# Stepwise substitutions in a nanobody against a winged helix-turn-helix protein

The target was a winged helix-turn-helix domain-containing protein from Micrococcales.

Target sequence: MPNWEGFMIPTLRVLDDGIVRHWREFQPLVADAARLTETQKQEMLPSGSQVKYENRIGWAVSFLTNVGALSRPKRGHYTITDAGRQLISLFPGGVRERDIRRAPGWLRGVR

Starting nanobody, numbered sequentially along the chain: QVQLQESGGGLVQAGGSLRLSCVASGRITDLDPMVWFRQAPGKERKFVAAIFPFTERYAESVKGRFTISRDNAKNTVHLQMNSLKPEDTAVYYCHSENEPRGLYYWGKGTQVTVSS

Folding the sequences together gives this model.
């Protein structure tokens, strides 16, 4: 199973059509884009509070929103930004948090 | 590095309400998942409710009666408990999870006692 960073590019690709989508609508699409097995979809956090892949996608979505790669027009609803599309172009095979934090200022400051 | 402190517990009659609060000290963001657990005497600690940036989850036994909420400006999570039952009697723990970084924090708990 990918770590939370491994869900960043799949999330951006699922939202690349620019349509505003609810978290519950696109979350299973991200799991499929990340090619999770049925066993992986059943794995839980150690606490038992949440399914692990759902938690990890949540962290990816939250981080991508915070750095401006996604926008959140209203609670639970997201779409991709131009910065998000540039991440796909720069890191088609995947991206890490540190790659984004070291990116040119246009990504961190412009959105 | 994060410390969690619960408050708002007490003694209440069945059918009553309580509002629990959990204040986080240290660095915590609106992105950090927050969870309520409870532990009755002699029982295992059980999940009650969780709040994530975009969703809330509830144990089936509390769904419709309990509401979790978050005030990120005050680093506070609340658990509104309505229609309380004697089986809700437990120590309630606030818990912070950061699975990607392996950081897990527990509060010391607050006692909730529901009398019949």
């Amino acid at each position: 199973m990918p770590n939370w960073e491994g869900f960043m590019i799949p999330t951006l690709r699922v939202l690349d059509d620019g349509i505003v989508r609810h978290w519950r609508e696109f979350q299973p699409l991200v799991a499929d884009a990340a090619r999770l097995t049925e066993t992986q979809k059943q794995e839980m956090l150690p606490s038992g509070s949440q399914v692990k892949y759902e938690n990890r996608i949540g962290w990816a979505v939250s981080f991508l929103t915070n750095v401006g790669a996604l926008s959140r027009p209203k609670r639970g609803h997201y779409t991709i930004t131009d910065a998000g599309r540039q991440l796909i172009s720069l890191f088609p095979g995947g991206v890490r948090e540190r790659d984004i934090r070291r990116a040119p200022g246009w990504l961190r400051g412009v959105r | 590095q994060v410390q969690l402190q619960e408050s708002g517990g007490g003694l209440v009659q069945a059918g009553g309400s309580l509002r629990l609060s959990c204040v986080a000290s240290g660095r915590i963001t609106d992105l950090d998942p927050m969870v309520w657990f409870r532990q009755a005497p002699g029982k295992e600690r059980k999940f009650v409710a969780a709040i994530f940036p975009f969703t809330e989850r509830y144990a089936e036994s509390v769904k419709g009666r309990f509401t979790i909420s978050r005030d990120n400006a005050k680093n506070t999570v609340h658990l509104q408990m309505n229609s309380l039952k004697p089986e809700d009697t437990a120590v309630y723990y606030c818990h912070s999870e950061n699975e990607p970084r392996g950081l897990y924090y527990w509060g010391k708990g607050t006692q909730v006692t529901v009398s019949s």

All structures and effects on binding were computed, and none was tested by experiment.

## Step 1: L31F/N98S/P100Y

In the starting binder, Leu31 of CDR1 rested against target Ser62. In CDR3, Asn98 touched target Trp59, and Pro100 lay against target Trp4 and Trp59. L31F/N98S/P100Y was predicted to render the binder less potent at binding the target.

The variant could not be placed reliably, so its contacts were unknown. The added aromatic rings may have crowded the interface, but no single substitution could be blamed. The starting design remained the running best.

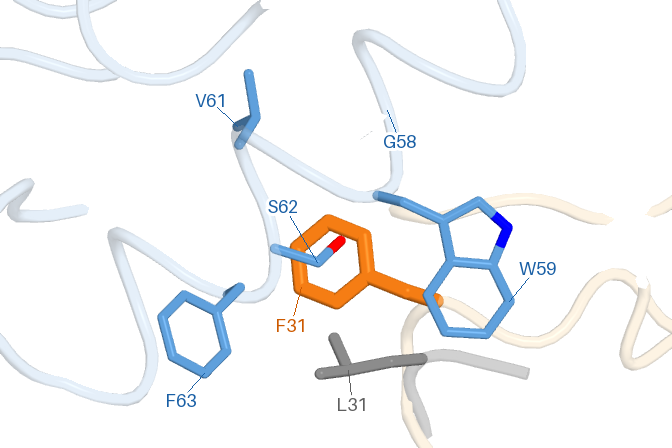
L31F laid onto the earlier design's pose, with the old side chain gray, the new one orange and target residues, including Trp59 and Ser62, blue. The close-ups each come from a single predicted structure, whose polar contacts are dashed; the text goes by what most predictions agree on, which may be fewer bonds.

## Step 2: F52W/R57S/N98R

In CDR2, Phe52 touched target Gln50 and Arg57 formed a salt bridge with target Glu54, while Asn98 of CDR3 met target Trp59. The F52W/R57S/N98R variant was expected to show weaker binding than the running best.

No dependable complex emerged. Loss of the salt bridge and added bulk at the other positions were both possible causes.

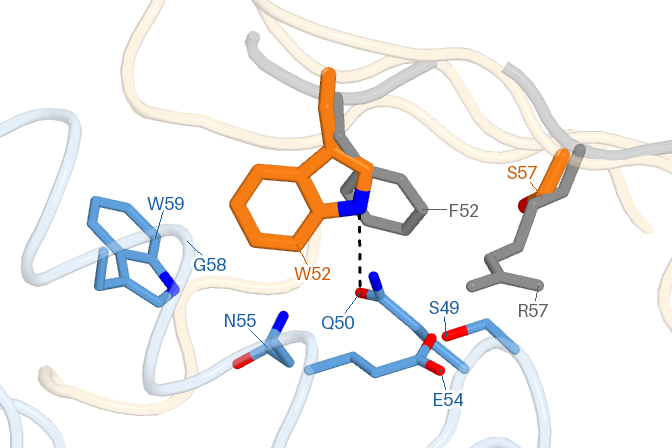
F52W and R57S near target Gln50, Glu54 and Trp59.

## Step 3: N98D

Binder Asn98, which lay against target Trp59, was changed on its own. For the N98D variant, the modeled interface with the target bound worse.

Its position on the target was uncertain. Aspartate is about the size of asparagine, which suggested that the trouble lay in placing a negative charge beside the tryptophan ring.

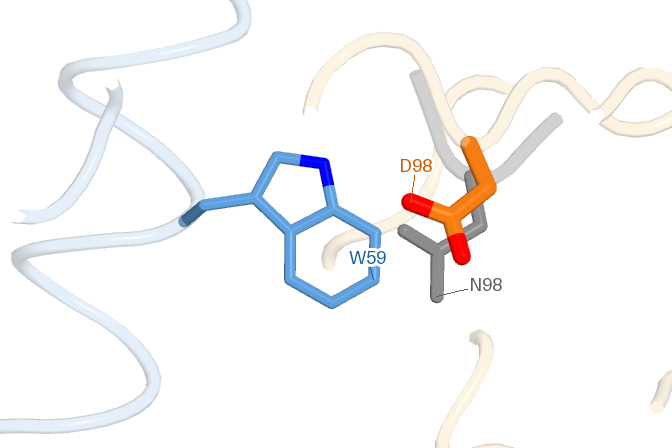
N98D beside target Trp59.

## Step 4: P53M

Pro53 of CDR2 only grazed target Arg75. P53M rendered the binder more potent in the prediction, and the variant became the running best.

Met53 reached target Trp23. Neighboring binder Phe54 traded its contact with target Tyr78 for Arg75 and Gly76, and binder Pro33 picked up target Gln50. The long, flexible nonpolar side chain probably covered surface that proline could not reach, though removing the proline may also have let the loop settle differently.

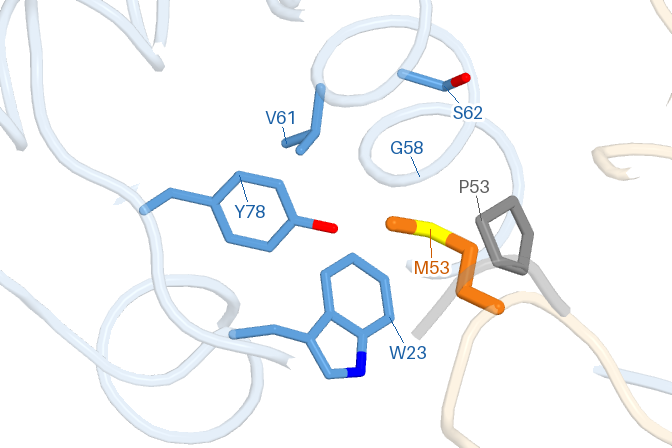
P53M with target Trp23, Val61, Ser62 and Tyr78.

## Step 5: E97Q

Glu97 of CDR3 made hydrogen bonds to Ser47 and Ser49 in a target loop. The E97Q variant was predicted to bind more weakly than the running best.

The modeled complex was too uncertain to read contacts from. Glutamine keeps the shape of glutamate without its charge, and a neutral amide was probably a poorer partner for the serines.

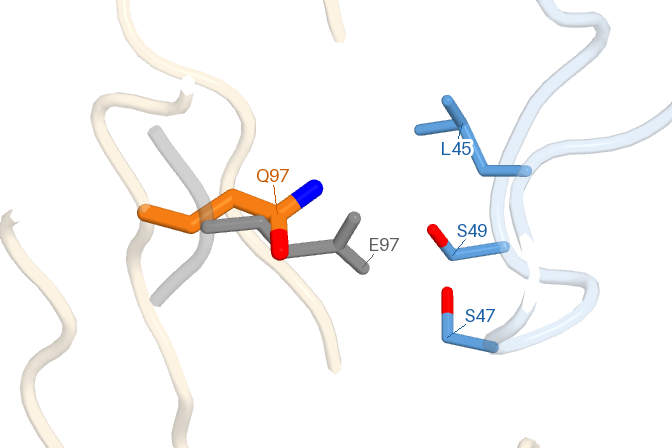
E97Q with target Leu45, Ser47 and Ser49.

## Step 6: D30S/L31D/T55G

In CDR1, Asp30 had no lasting contact, while Leu31 now lay against target Trp59 and Ser62. Thr55 of CDR2 brushed target Trp23. For the D30S/L31D/T55G variant, the interface was computed to bind far better, and all three substitutions joined P53M in the running best.

Asp31 formed a hydrogen bond to target Ser62, whereas Ser30 stayed free and Gly55 still only brushed Trp23. Binder Met53 moved from target Trp23 to Val61 and Ser62, binder Phe54 exchanged target Arg75 for Gly58, and binder Phe52 lost target Asn55. The new hydrogen bond and a glycine-assisted repacking of CDR2 were both plausible contributors, but their shares could not be separated.

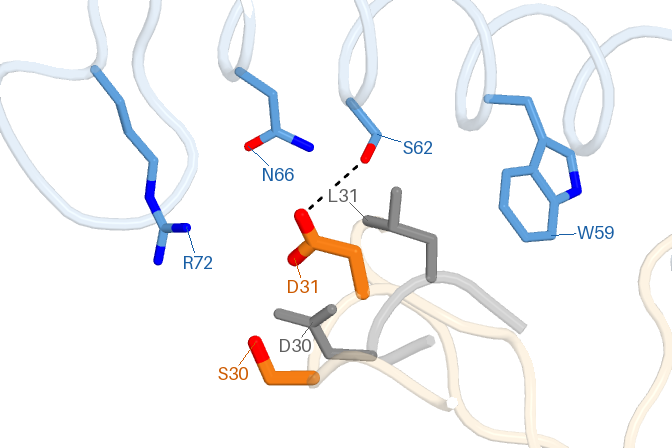
L31D and D30S near target Trp59, Ser62, Asn66 and Arg72.

## Step 7: T29S/P33T/E97Q

In CDR1, Thr29 made no regular contact and Pro33 sat against target Trp59. Binder Glu97 held target Ser47 and Ser49. T29S/P33T/E97Q was predicted to render the binder far less potent.

Ser29 remained free, and Gln97 kept the hydrogen bonds. Thr33 left Trp59 and only skimmed target Gln50 and Asn55, while binder Asp31 gained contact with that tryptophan. Either the lost proline packing or the lost charge could have mattered.

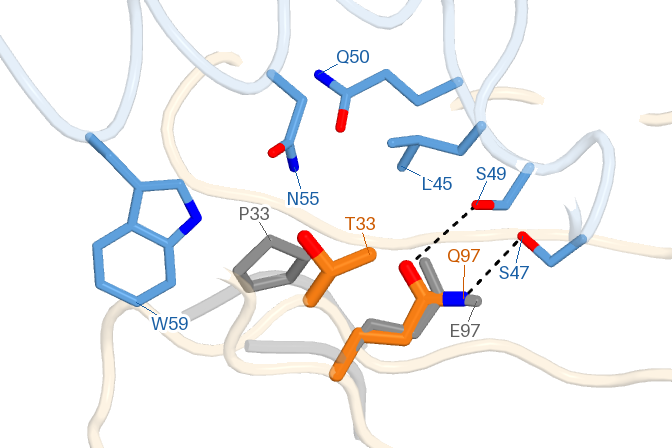
E97Q and P33T with target Ser47, Ser49, Gln50, Asn55 and Trp59.

## Step 8: E97Q

Binder Glu97, bonded to target Ser47 and Ser49, was next substituted alone in the running best from step 6. The E97Q variant was expected to show far weaker binding than that design.

Gln97 still bonded to both serines, but binder Glu99 lost its contact with target Leu45. A charged carboxylate generally accepts stronger hydrogen bonds than an amide, so similar-looking contacts were probably worth less. This substitution alone could have accounted for a large loss in step 7.

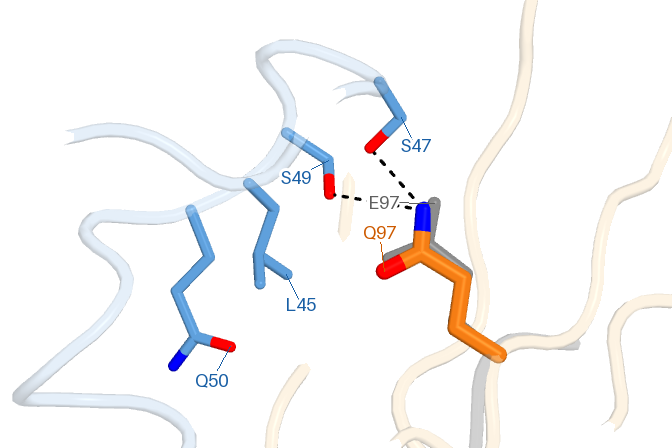
E97Q beside target Leu45, Ser47, Ser49 and Gln50.

## Step 9: R57G

In the running best, Arg57 of CDR2 made hydrogen bonds to the backbone of target Gly48 and Ser49. For the R57G variant, the predicted interface bound worse.

Gly57 had no persistent contact. Arginine's reach and hydrogen-bond donors apparently helped secure this target loop, and glycine had no side chain to replace them.

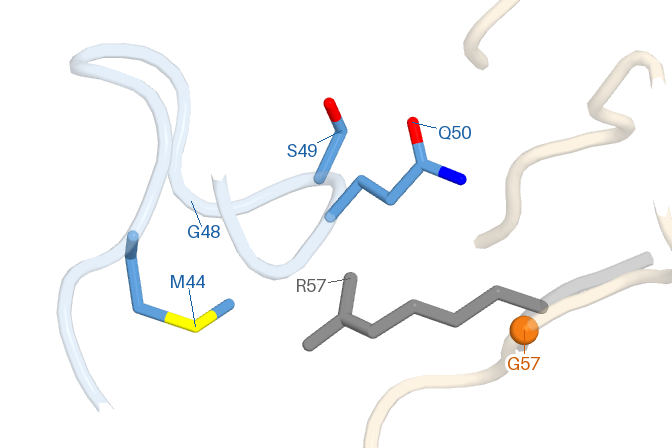
R57G near target Met44, Gly48, Ser49 and Gln50.

## Step 10: P100L

Pro100 of CDR3 nestled against target Trp4 and Trp59. P100L rendered the modeled binder far less potent at binding the target.

Leu100 touched the same tryptophans, so the contacts did not explain the loss. Proline's compact ring stacks well on aromatic faces and restrains the backbone, and leucine may have given up both advantages.

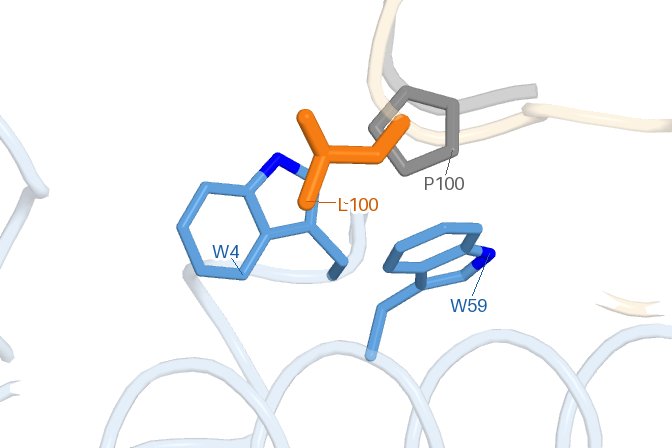
P100L with target Trp4 and Trp59.

## Step 11: E99L

Glu99 of CDR3 leaned on target Leu45 and formed a salt bridge with target Arg56. The E99L variant was predicted to show much weaker binding than the running best.

Leu99 kept the Leu45 contact but lost the salt bridge, and framework Phe47 gained target Gly48. Nonpolar packing apparently could not make up for leaving the arginine without its acidic partner.

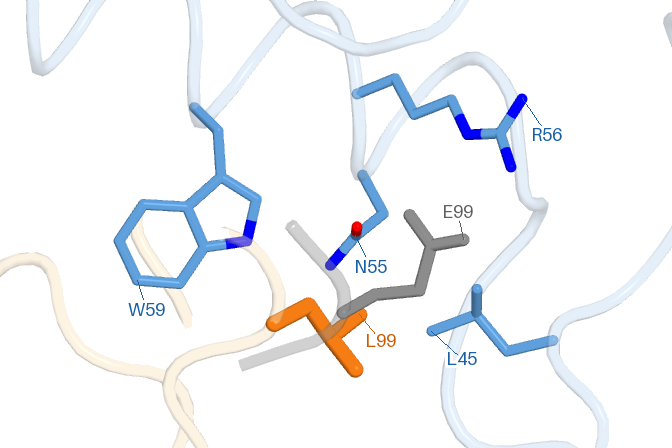
E99L near target Leu45, Asn55, Arg56 and Trp59.

## Step 12: E97L

Binder Glu97, the hydrogen-bond partner of target Ser47 and Ser49, was given a nonpolar side chain. For the E97L variant, the computed interface bound far worse.

Leu97 lost those bonds and made only glancing contact with target Leu45 and Trp59. Binder Glu99 again came away from Leu45. Together with E97Q, this pointed to a need for the carboxylate itself.

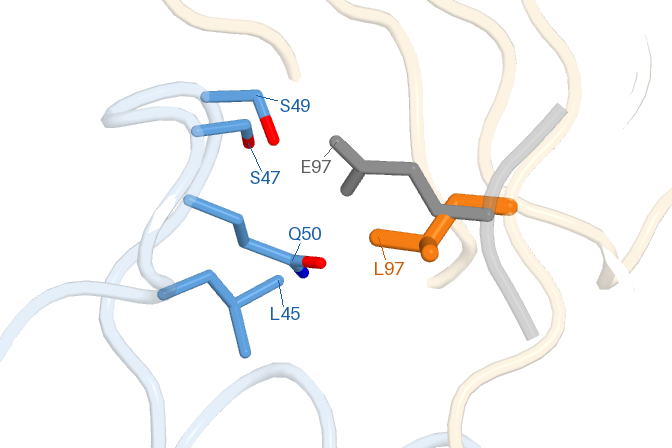
E97L with target Leu45, Ser47, Ser49 and Gln50.

## Step 13: P33Y/F54K/P100H

Binder Pro33 touched target Trp59, and binder Pro100 touched Trp4 and Trp59. Phe54 of CDR2 sat among target Trp23, Phe26, Gly58, Val61 and Tyr78. P33Y/F54K/P100H was predicted to leave the binder far less potent.

No trustworthy arrangement on the target was found. A charged lysine probably suited the largely nonpolar patch poorly, but both prolines were replaced as well, so the cause stayed unresolved.

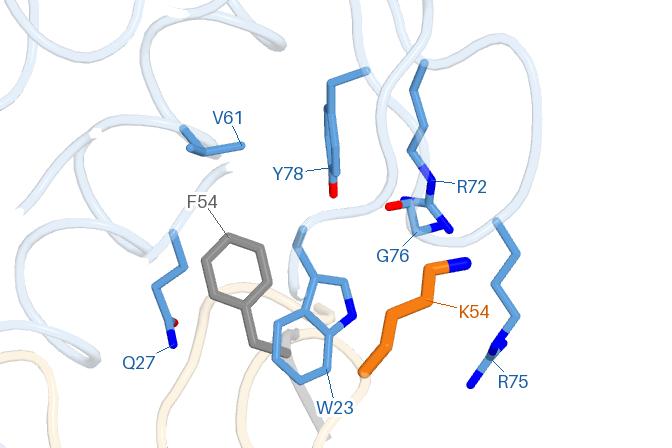
F54K laid onto the earlier design's pose, near target Trp23, Val61, Arg75 and Tyr78.

## Step 14: G55R/R57G/E99R

Binder Gly55 lightly touched target Trp23, and binder Arg57 bonded to the backbone of target Gly48 and Ser49. Binder Glu99 engaged target Leu45 and Arg56. The G55R/R57G/E99R variant was expected to bind far more weakly than the running best.

Its contacts could not be assigned with confidence. R57G had already been unfavorable alone, and E99R probably added repulsion by putting a positive charge opposite target Arg56.

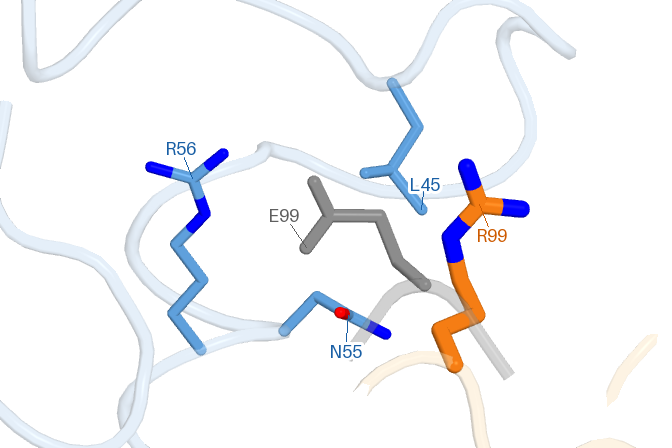
E99R near target Leu45, Asn55 and Arg56.

## Step 15: L103N

Leu103 of CDR3 had no consistent contact with the target. For the L103N variant, the interface was predicted to bind worse.

Asn103 had none either, leaving the result unexplained by contacts. An indirect effect on the shape of CDR3 was possible.

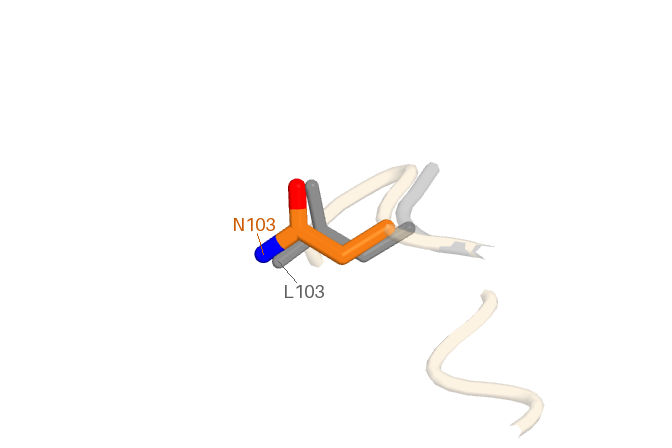
L103N, with no target residue close enough to be drawn.

## Step 16: F52D

Phe52 of CDR2 rested on target Gln50. F52D rendered the binder neither more nor less potent in the prediction, and the running best was kept.

Asp52 scarcely reached Gln50. Framework Phe37 gained target Ser47 and Ser49, while binder Met53 lost target Val61. Binder Arg101 lost its salt bridge with target Glu97 but also escaped the like charge of target Arg101. These shifts may have offset one another, and the aromatic ring appeared dispensable.

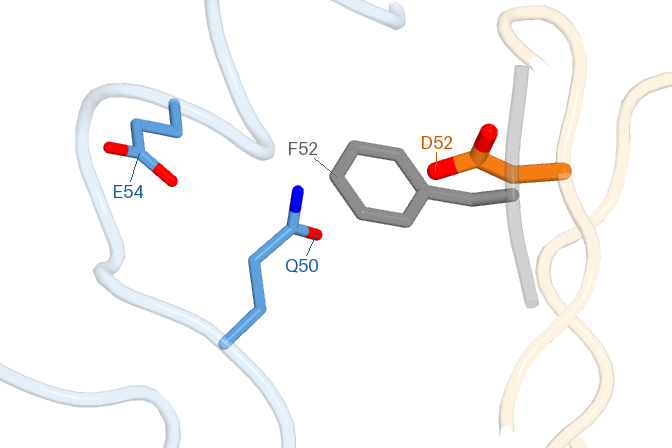
F52D beside target Gln50 and Glu54.

## Step 17: P100S

Binder Pro100, seated against target Trp4 and Trp59, was exchanged for a small polar residue. The P100S variant was predicted to show far weaker binding than the running best.

Ser100 still touched both rings. Since serine and the larger leucine both kept the contacts and fared poorly, proline's shape or rigidity seemed to matter more than simply occupying the site.

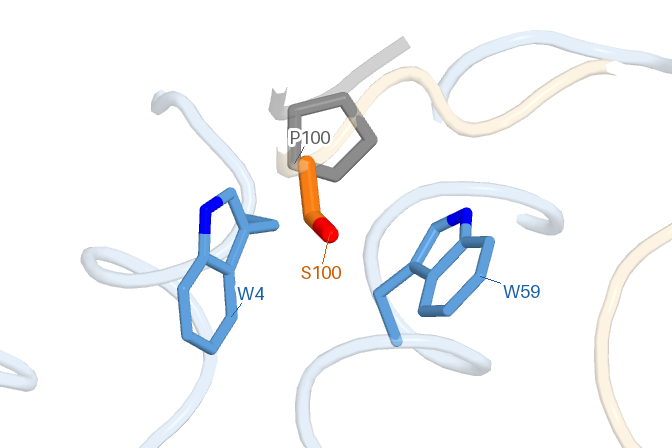
P100S with target Trp4 and Trp59.

## Step 18: F52L

Binder Phe52, lying against target Gln50, was replaced with a smaller nonpolar residue. For the F52L variant, the modeled interface bound better, and the substitution was carried into the running best.

Leu52 retained Gln50, and binder Met53 shifted from target Val61 onto Trp59. Leucine may have preserved packing that aspartate largely lost, while leaving its neighbor more room than phenylalanine did.

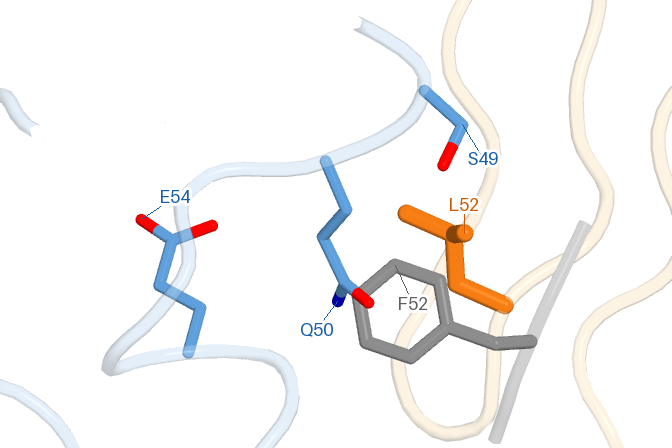
F52L near target Ser49, Gln50 and Glu54.

## Step 19: P33T/L52F/L103R

Binder Pro33 met target Trp59, binder Leu52 met target Gln50, and Leu103 of CDR3 had no stable contact. P33T/L52F/L103R was predicted to render the binder less potent and was not kept.

Thr33 left Trp59 and only grazed target Ser49, Gln50 and Asn55. Phe52 kept Gln50, and Arg103 stayed free. Target Trp59 gained binder Asp31 but lost Met53, and binder Glu99 lost target Leu45. Undoing F52L probably contributed, though the other substitutions may have added to the loss.

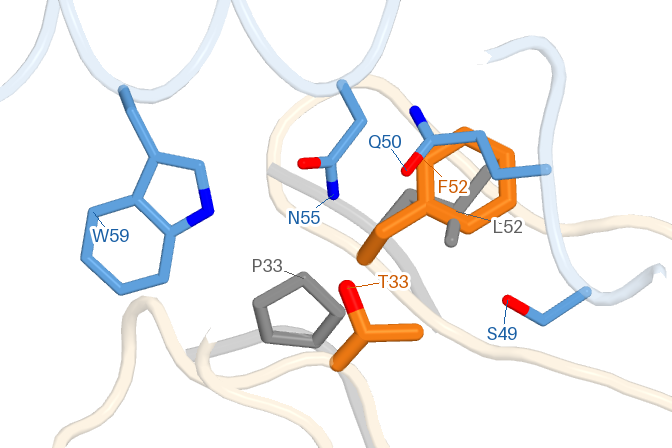
P33T and L52F with target Ser49, Gln50, Asn55 and Trp59.

## The resulting design

The overall best was the step 18 design, carrying D30S/L31D/F52L/P53M/T55G. It was predicted to bind far better than the starting nanobody, and its interface was modeled with confidence.

Final sequence: QVQLQESGGGLVQAGGSLRLSCVASGRITSDDPMVWFRQAPGKERKFVAAILMFGERYAESVKGRFTISRDNAKNTVHLQMNSLKPEDTAVYYCHSENEPRGLYYWGKGTQVTVSS

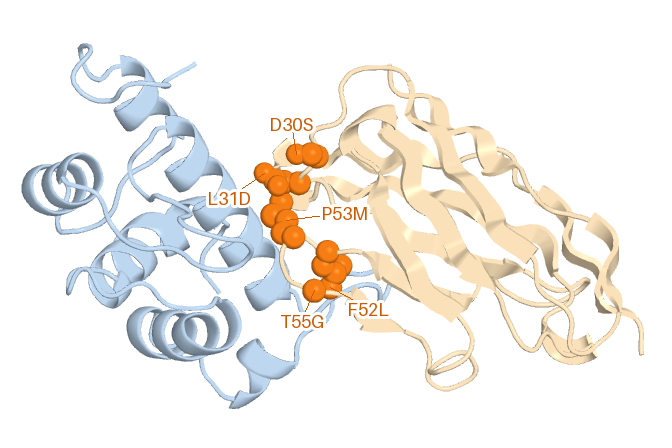
The whole final complex, with the target pale blue, the binder pale orange and the side chains that differ from the start as orange spheres.

## What the predictions favored against this target

The clearest preferences lay in CDR3. The predictions favored glutamate at binder position 97 for target Ser47 and Ser49, glutamate at 99 for target Arg56 and Leu45, and proline at 100 against target Trp4 and Trp59. Binder Pro33 and the neutral Asn98 also lined Trp59.

In CDR2, they favored leucine at 52 against target Gln50, methionine at 53 across target Gly58, Trp59 and Ser62, and arginine at 57 for the backbone of target Gly48 and Ser49. The aromatic Phe54 covered target Trp23, Gly58, Val61 and Tyr78, although it was never varied alone. In CDR1, Asp31 bonded to target Ser62, but its benefit was seen only together with Ser30 and Gly55.

The predictions argued against removing the charge at binder position 97 or 99, replacing Pro100, placing an acid at 98, stripping the side chain from Arg57 or changing Leu103 to asparagine. Keeping the same neighbors was not enough: E97Q, P100L and P100S all retained their direct contacts and still brought large losses in predicted binding.